A nanobody against an archaeal TATA-box binding protein

The starting design is a nanobody (VHH) modelled against the TATA-box binding protein (TBP) of Candidatus Micrarchaeota. All structures and mutational effects described here are computed, not measured. Residues are numbered sequentially along each chain, without an antibody numbering scheme.

Target sequence: MVKAKNPKKVSKSKPVAKESVKERGNSSLDNPKINIQNIVVSADLHATIDLYSLSKDVKAVDYEPEQFPGAIFRVPESKAIILFKNGKMICTGSKTEKEVKEVLDYVSKVVSKFVVSLN

Starting design: QVQLQESGGGLVQAGGSLRLSCAASGNISNVIAYGWYRQAPGKERELVAGINIGGRAFYADSVKGRFTISRDNAKNTVYLQMNSLKPEDTAVYYCAVRAPIRYGPLTAKDYWGQGTQVTVSS

The nanobody engages TBP with all three CDR loops. CDR1 lies against target L45, D105, S108 and V115. CDR2 follows target residues 112 to 118, and its R56 forms a salt bridge with target D50. CDR3 pairs its backbone with target D44 and reaches the helix carrying target K101 and L104. Each variant is compared with the parent sequence, the best design up to that point.

1. N52T/F58Y changes an asparagine that hydrogen-bonds to the backbone of target K113 and V115, and a phenylalanine lying across target V115 to L118. Computed binding goes down sharply. No reliable binding mode emerges, so neither mutation can be singled out, and the starting design remains the parent sequence.

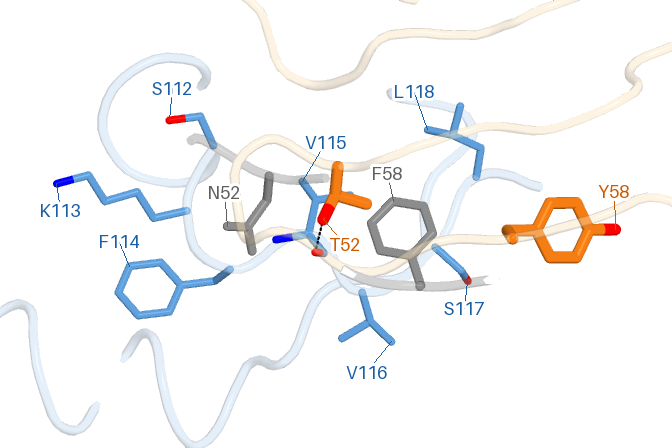
N52T/F58Y beside target S112 to L118, with old side chains in gray, new ones in orange and target residues in blue. Only one of the repeated predictions is pictured each time, with dashes for its possible hydrogen bonds; a bond that most other predictions lack is treated as absent in the text.

2. In N30S/L106P, the original asparagine hydrogen-bonds to target D105, while the leucine contacts target V41, A43, V100 and K101 and pairs its backbone with target D44. The modelled interaction gets stronger, and both mutations are carried forward. S30 keeps the hydrogen bond, whereas P106 retains only target V41 and V100. The contacts do not explain the gain, although proline may help by stiffening the loop.

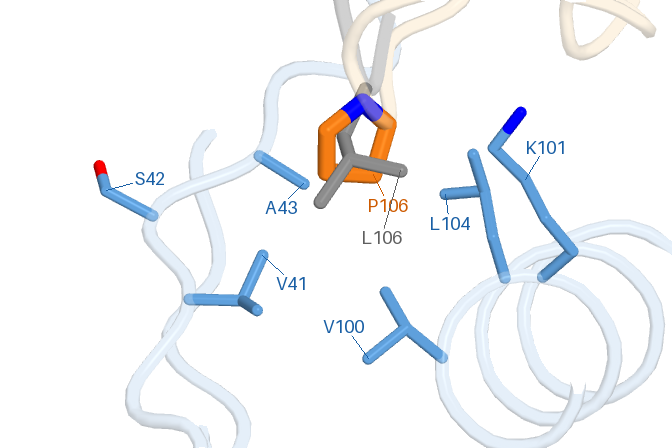
L106P among target V41, A43, V100, K101 and L104.

3. Y103I replaces a CDR3 tyrosine that only grazes target K101. Computed binding is essentially unchanged, and the tyrosine stays. Isoleucine makes the same marginal contact, suggesting that neither side chain contributes much.

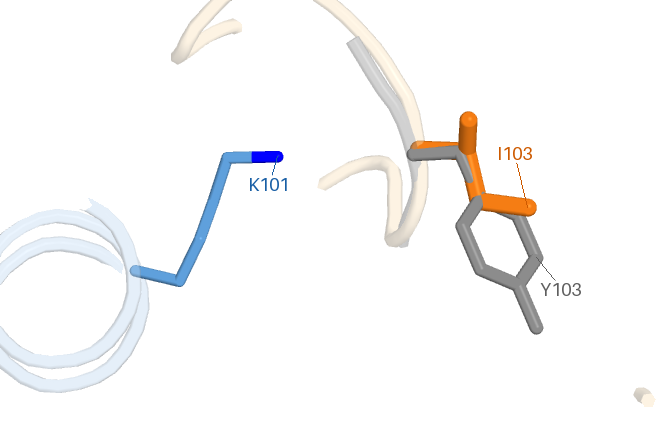
Y103I next to target K101.

4. I32T/G54D alters an isoleucine resting on target L45 and S108 and a glycine at the fringe of target S112 and K113. The modelled interaction gets much weaker, and the nanobody cannot be placed with confidence. Threonine may be too polar for the target leucine, or aspartate may crowd the CDR2 turn.

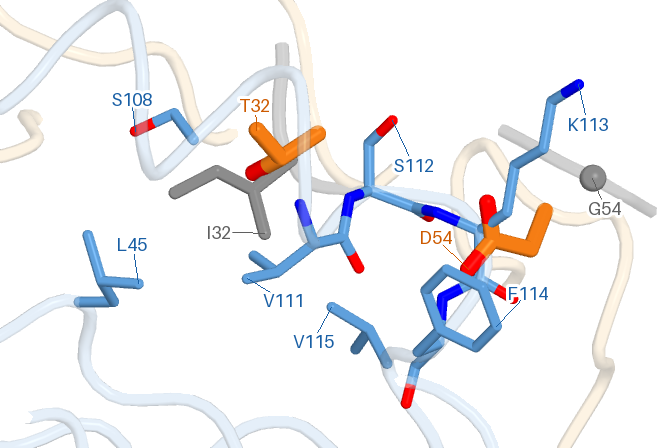
I32T/G54D laid onto the parent pose, near target L45, S108, S112 and K113.

5. I53T acts on a CDR2 residue that leans on target S112 and shares a backbone hydrogen bond with it. Computed binding goes up, and T53 joins the parent sequence. It preserves both contacts and adds hydrogen bonds to the side chain of target S112 and the backbone of target S112 and K113. Threonine is branched like isoleucine, but its hydroxyl probably suits this polar helix end better.

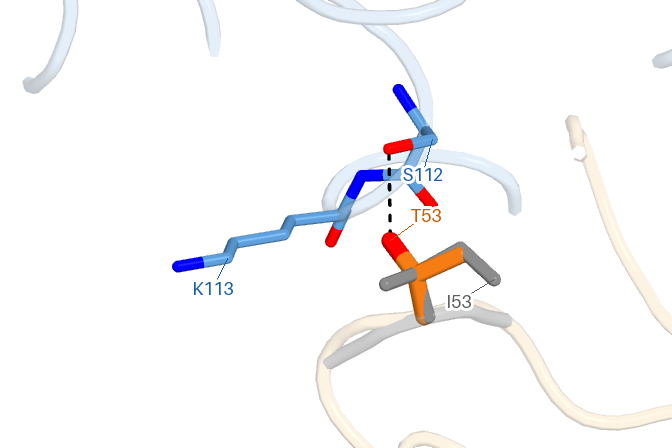
I53T beside target S112 and K113.

6. P106W/T107H replaces the proline against target V41 and V100 and a threonine that hydrogen-bonds to target H46 and the backbone of target D44. There is a large drop in computed binding. The nanobody shifts, leaving W106 on target S108 and H107 without a steady partner. The larger rings plausibly do not fit the original seat of CDR3.

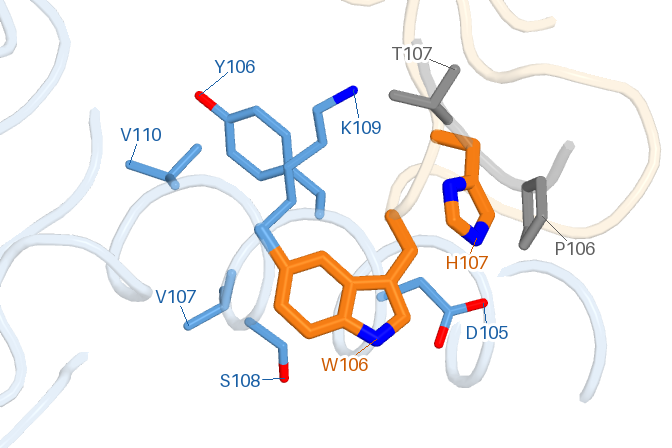
P106W/T107H near target D105 to V110, with the parent laid onto the new pose.

7. G54W/T107N changes the glycine bordering target S112 and K113, along with the threonine bonded to target D44 and H46. The modelled interaction becomes far weaker. Neither new residue holds a contact in the displaced complex, and both the R56 salt bridge and the T53 backbone pairing disappear. Added bulk at 54, lost hydrogen bonds at 107, or both could be responsible.

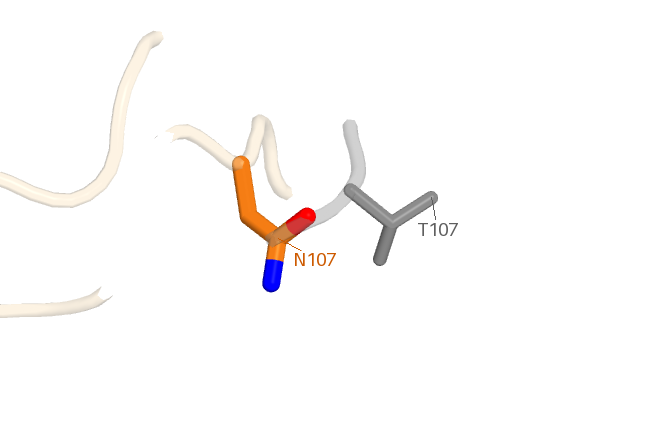
T107N with the parent laid onto the new pose and no target residue near enough to draw.

8. N52Q adds one methylene to the asparagine bonded to the backbone of target K113 and V115. Computed binding falls steeply, and no dependable pose is found. Because the amide is retained and nothing else changes, the site appears to need that group at just the reach of asparagine.

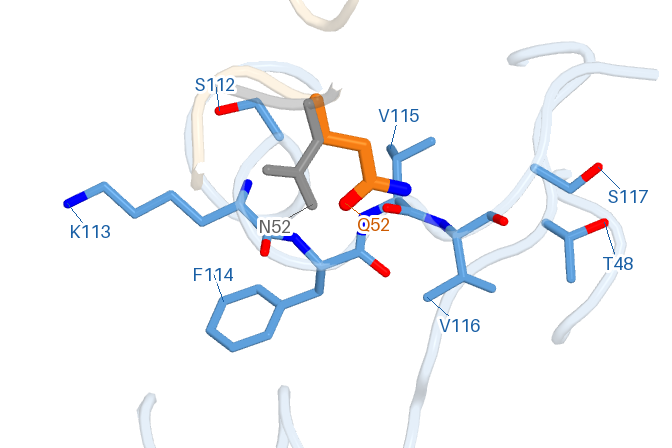
N52Q laid onto the parent pose, near target T48 and S112 to S117.

9. P106L/A108V restores leucine where proline touches target V41 and V100, and enlarges an alanine that contacts target L45 and pairs its backbone with target D44. The modelled interaction gets weaker. V108 touches target L45 and H46 but loses the backbone bond, and L106 finds no lasting contact. Since leucine was well seated in the starting design, valine may be pushing this segment off the target strand.

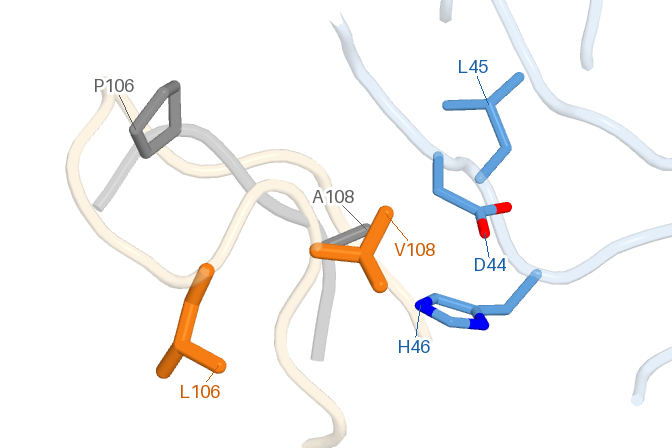
P106L/A108V by target D44, L45 and H46, with the parent laid onto the new pose.

10. F58S removes the aromatic ring spanning target V115 to L118. Computed binding goes down. Serine only brushes target V116 and S117, and is probably too small and polar to cover this largely hydrophobic stretch.

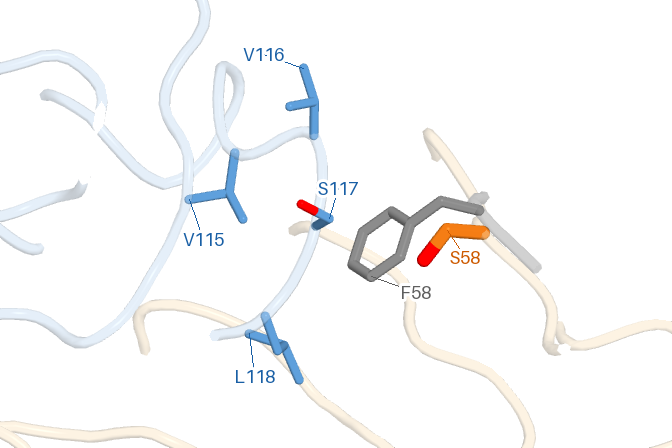
F58S opposite target V115 to L118.

11. V31R puts a long, charged side chain where valine lightly touches target S108 and S112. The result is a much weaker modelled interaction, with no well-defined complex. Crowding against the helix or repulsion from target K109 is possible, but there are no reliable contacts to show either.

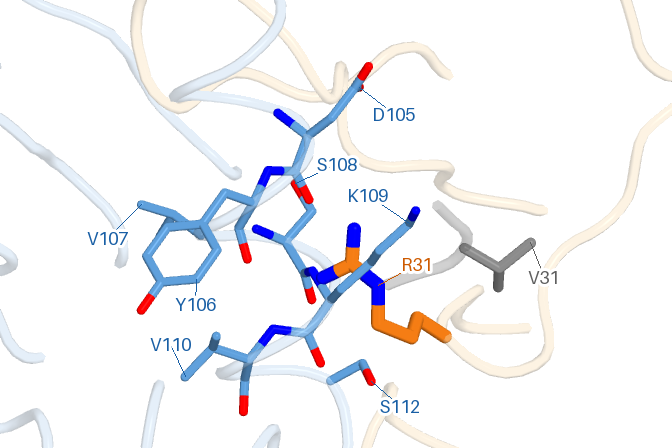
V31R laid onto the parent pose, near target D105, S108, K109 and S112.

12. Y34N/P106F changes a tyrosine at the edge of target L118 and the proline on target V41 and V100. Computed binding goes down by a wide margin. The pose moves, F106 settles on target K101 and L104, and N34 has no stable contact. I32 also leaves target L45 and S108. The shift echoes variant 6 and hints that aromatic rings fit poorly at 106, though losing Y34 may also matter.

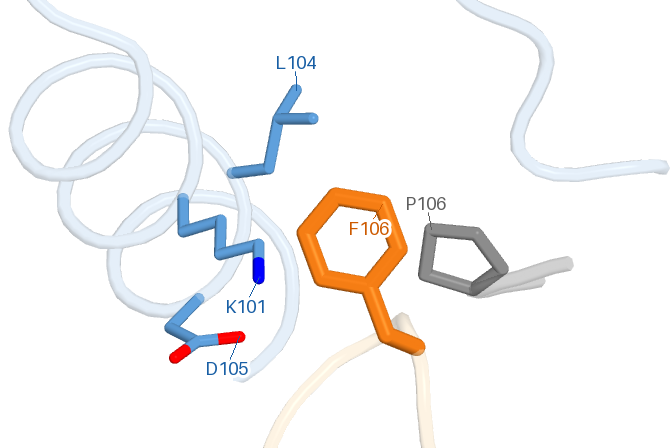
P106F by target K101, L104 and D105, with the parent laid onto the new pose.

13. I32V/F58M shortens the isoleucine on target L45 and S108 and exchanges the ring over target V115 to L118 for a flexible chain. The modelled interaction weakens greatly, leaving the nanobody's placement uncertain. Both replacements are hydrophobic, so shape seems to matter at one or both positions.

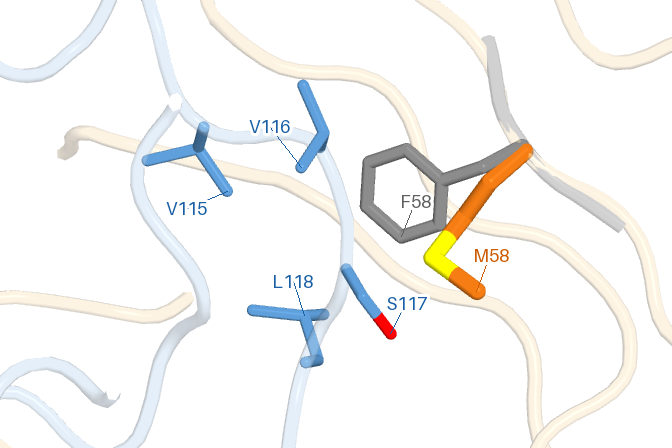
F58M laid onto the parent pose, beside target V115 to L118.

14. V31S/N52I alters the valine skirting target S108 and S112 and the asparagine bonded to target K113 and V115. Computed binding drops heavily, without a trustworthy pose. An isoleucine side chain cannot hydrogen-bond, which offers a likely cause consistent with variants 1 and 8, although V31S may contribute.

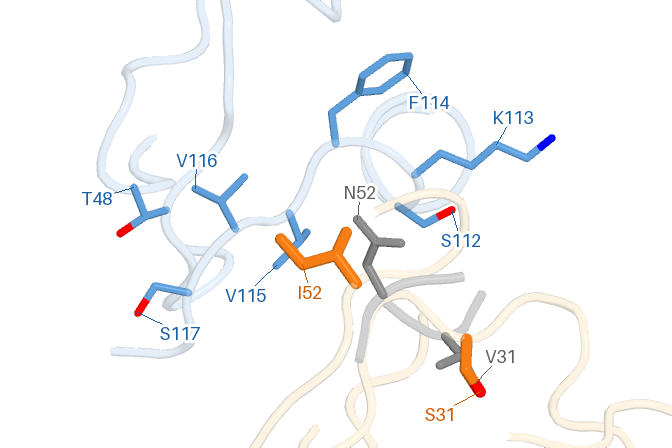
V31S/N52I laid onto the parent pose, near target T48 and S112 to S117.

15. I32D/A108P changes both of these neighbors of target L45, the alanine also being paired with the backbone of target D44. The modelled interaction gets far weaker. In a shifted pose, D32 meets target S112 and P108 meets target H46. A charge presumably suits the target leucine poorly, and proline has no backbone NH to offer a strand.

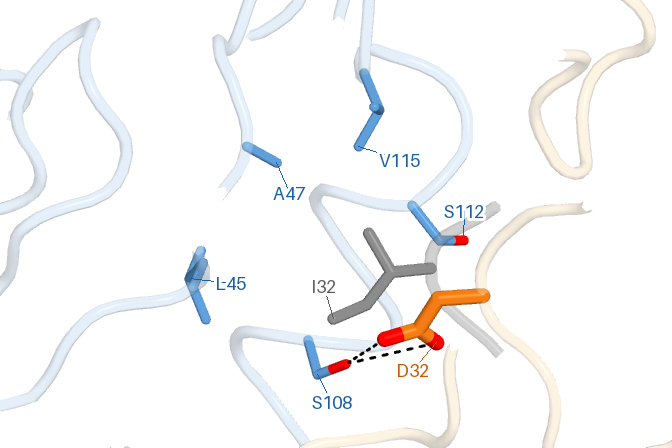
I32D among target L45, A47, S108, S112 and V115.

16. S30N/G104P reverts a serine that now only skims target D105, S108 and K109, and replaces a glycine with no persistent contact. Computed binding stays about level, so neither mutation is kept. N30 rests on target K109, and P104 grazes target K101. Binder I101 gains contacts with target L45, L104 and S108 as P100 loses the latter two, so gains and losses may cancel.

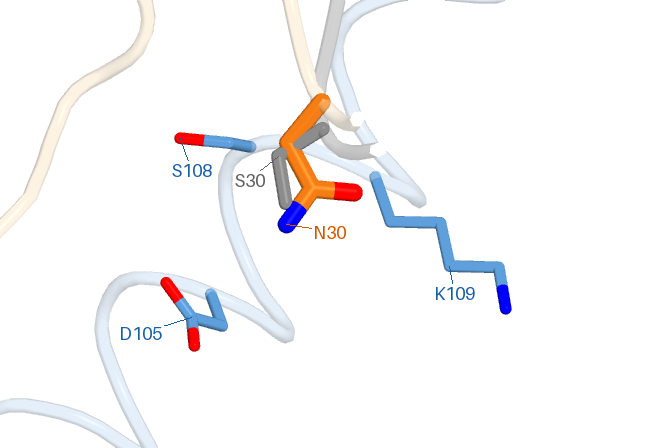
S30N beside target D105, S108 and K109.

17. P100F/R102V replaces a proline lying on target L104 and S108 and an arginine in slight contact with target K101. The modelled interaction gets stronger, and both mutations are kept. F100 retains the proline's partners and reaches target A43, L45 and M89, while V102 lies against target K101 and D105. Some contacts are lost, including the T53 backbone pairing. The ring probably fills a hydrophobic patch between sheet and helix, and valine may relieve charge repulsion with target K101, but their contributions are not separated.

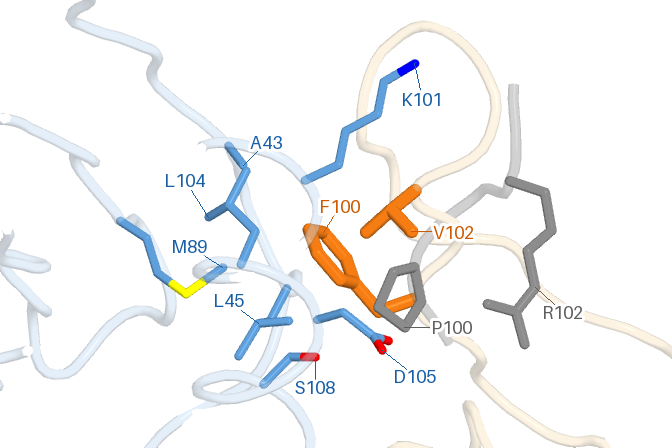
P100F/R102V with target A43, L45, M89, K101, L104, D105 and S108.

The best design is variant 17, which carries N30S/I53T/P100F/R102V/L106P. Its computed binding is far stronger than that of the starting design, and its interface is predicted with confidence.

Final design: QVQLQESGGGLVQAGGSLRLSCAASGNISSVIAYGWYRQAPGKERELVAGINTGGRAFYADSVKGRFTISRDNAKNTVYLQMNSLKPEDTAVYYCAVRAFIVYGPPTAKDYWGQGTQVTVSS

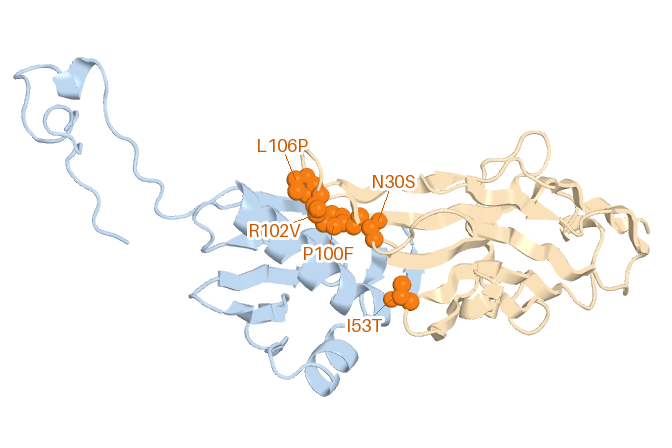
The final complex, with the target in pale blue, the binder in pale orange and side chains that differ from the start as orange spheres.

The predictions favor short polar side chains at the helix end around target S112 and K113, specifically asparagine at binder position 52 and threonine at 53. Nearby, they favor phenylalanine at 58 over target V115 to L118. R56 keeps its salt bridge to target D50, though it is never varied. Around target L45, the preferred binder surface is hydrophobic and closely fitted, with I32, F100 and a small A108, while V102 and P106 lie along the adjoining helix.

The clearest things to avoid are lengthening N52, reducing F58 to serine and placing arginine at 31. Paired mutations also argue, less directly, against polar residues at 32, large or charged ones at 54, aromatic rings at 106, and replacing T107 or A108. In these models, the target favors precisely placed hydrogen bonds at the helix end and well-matched nonpolar side chains between its helix and sheet.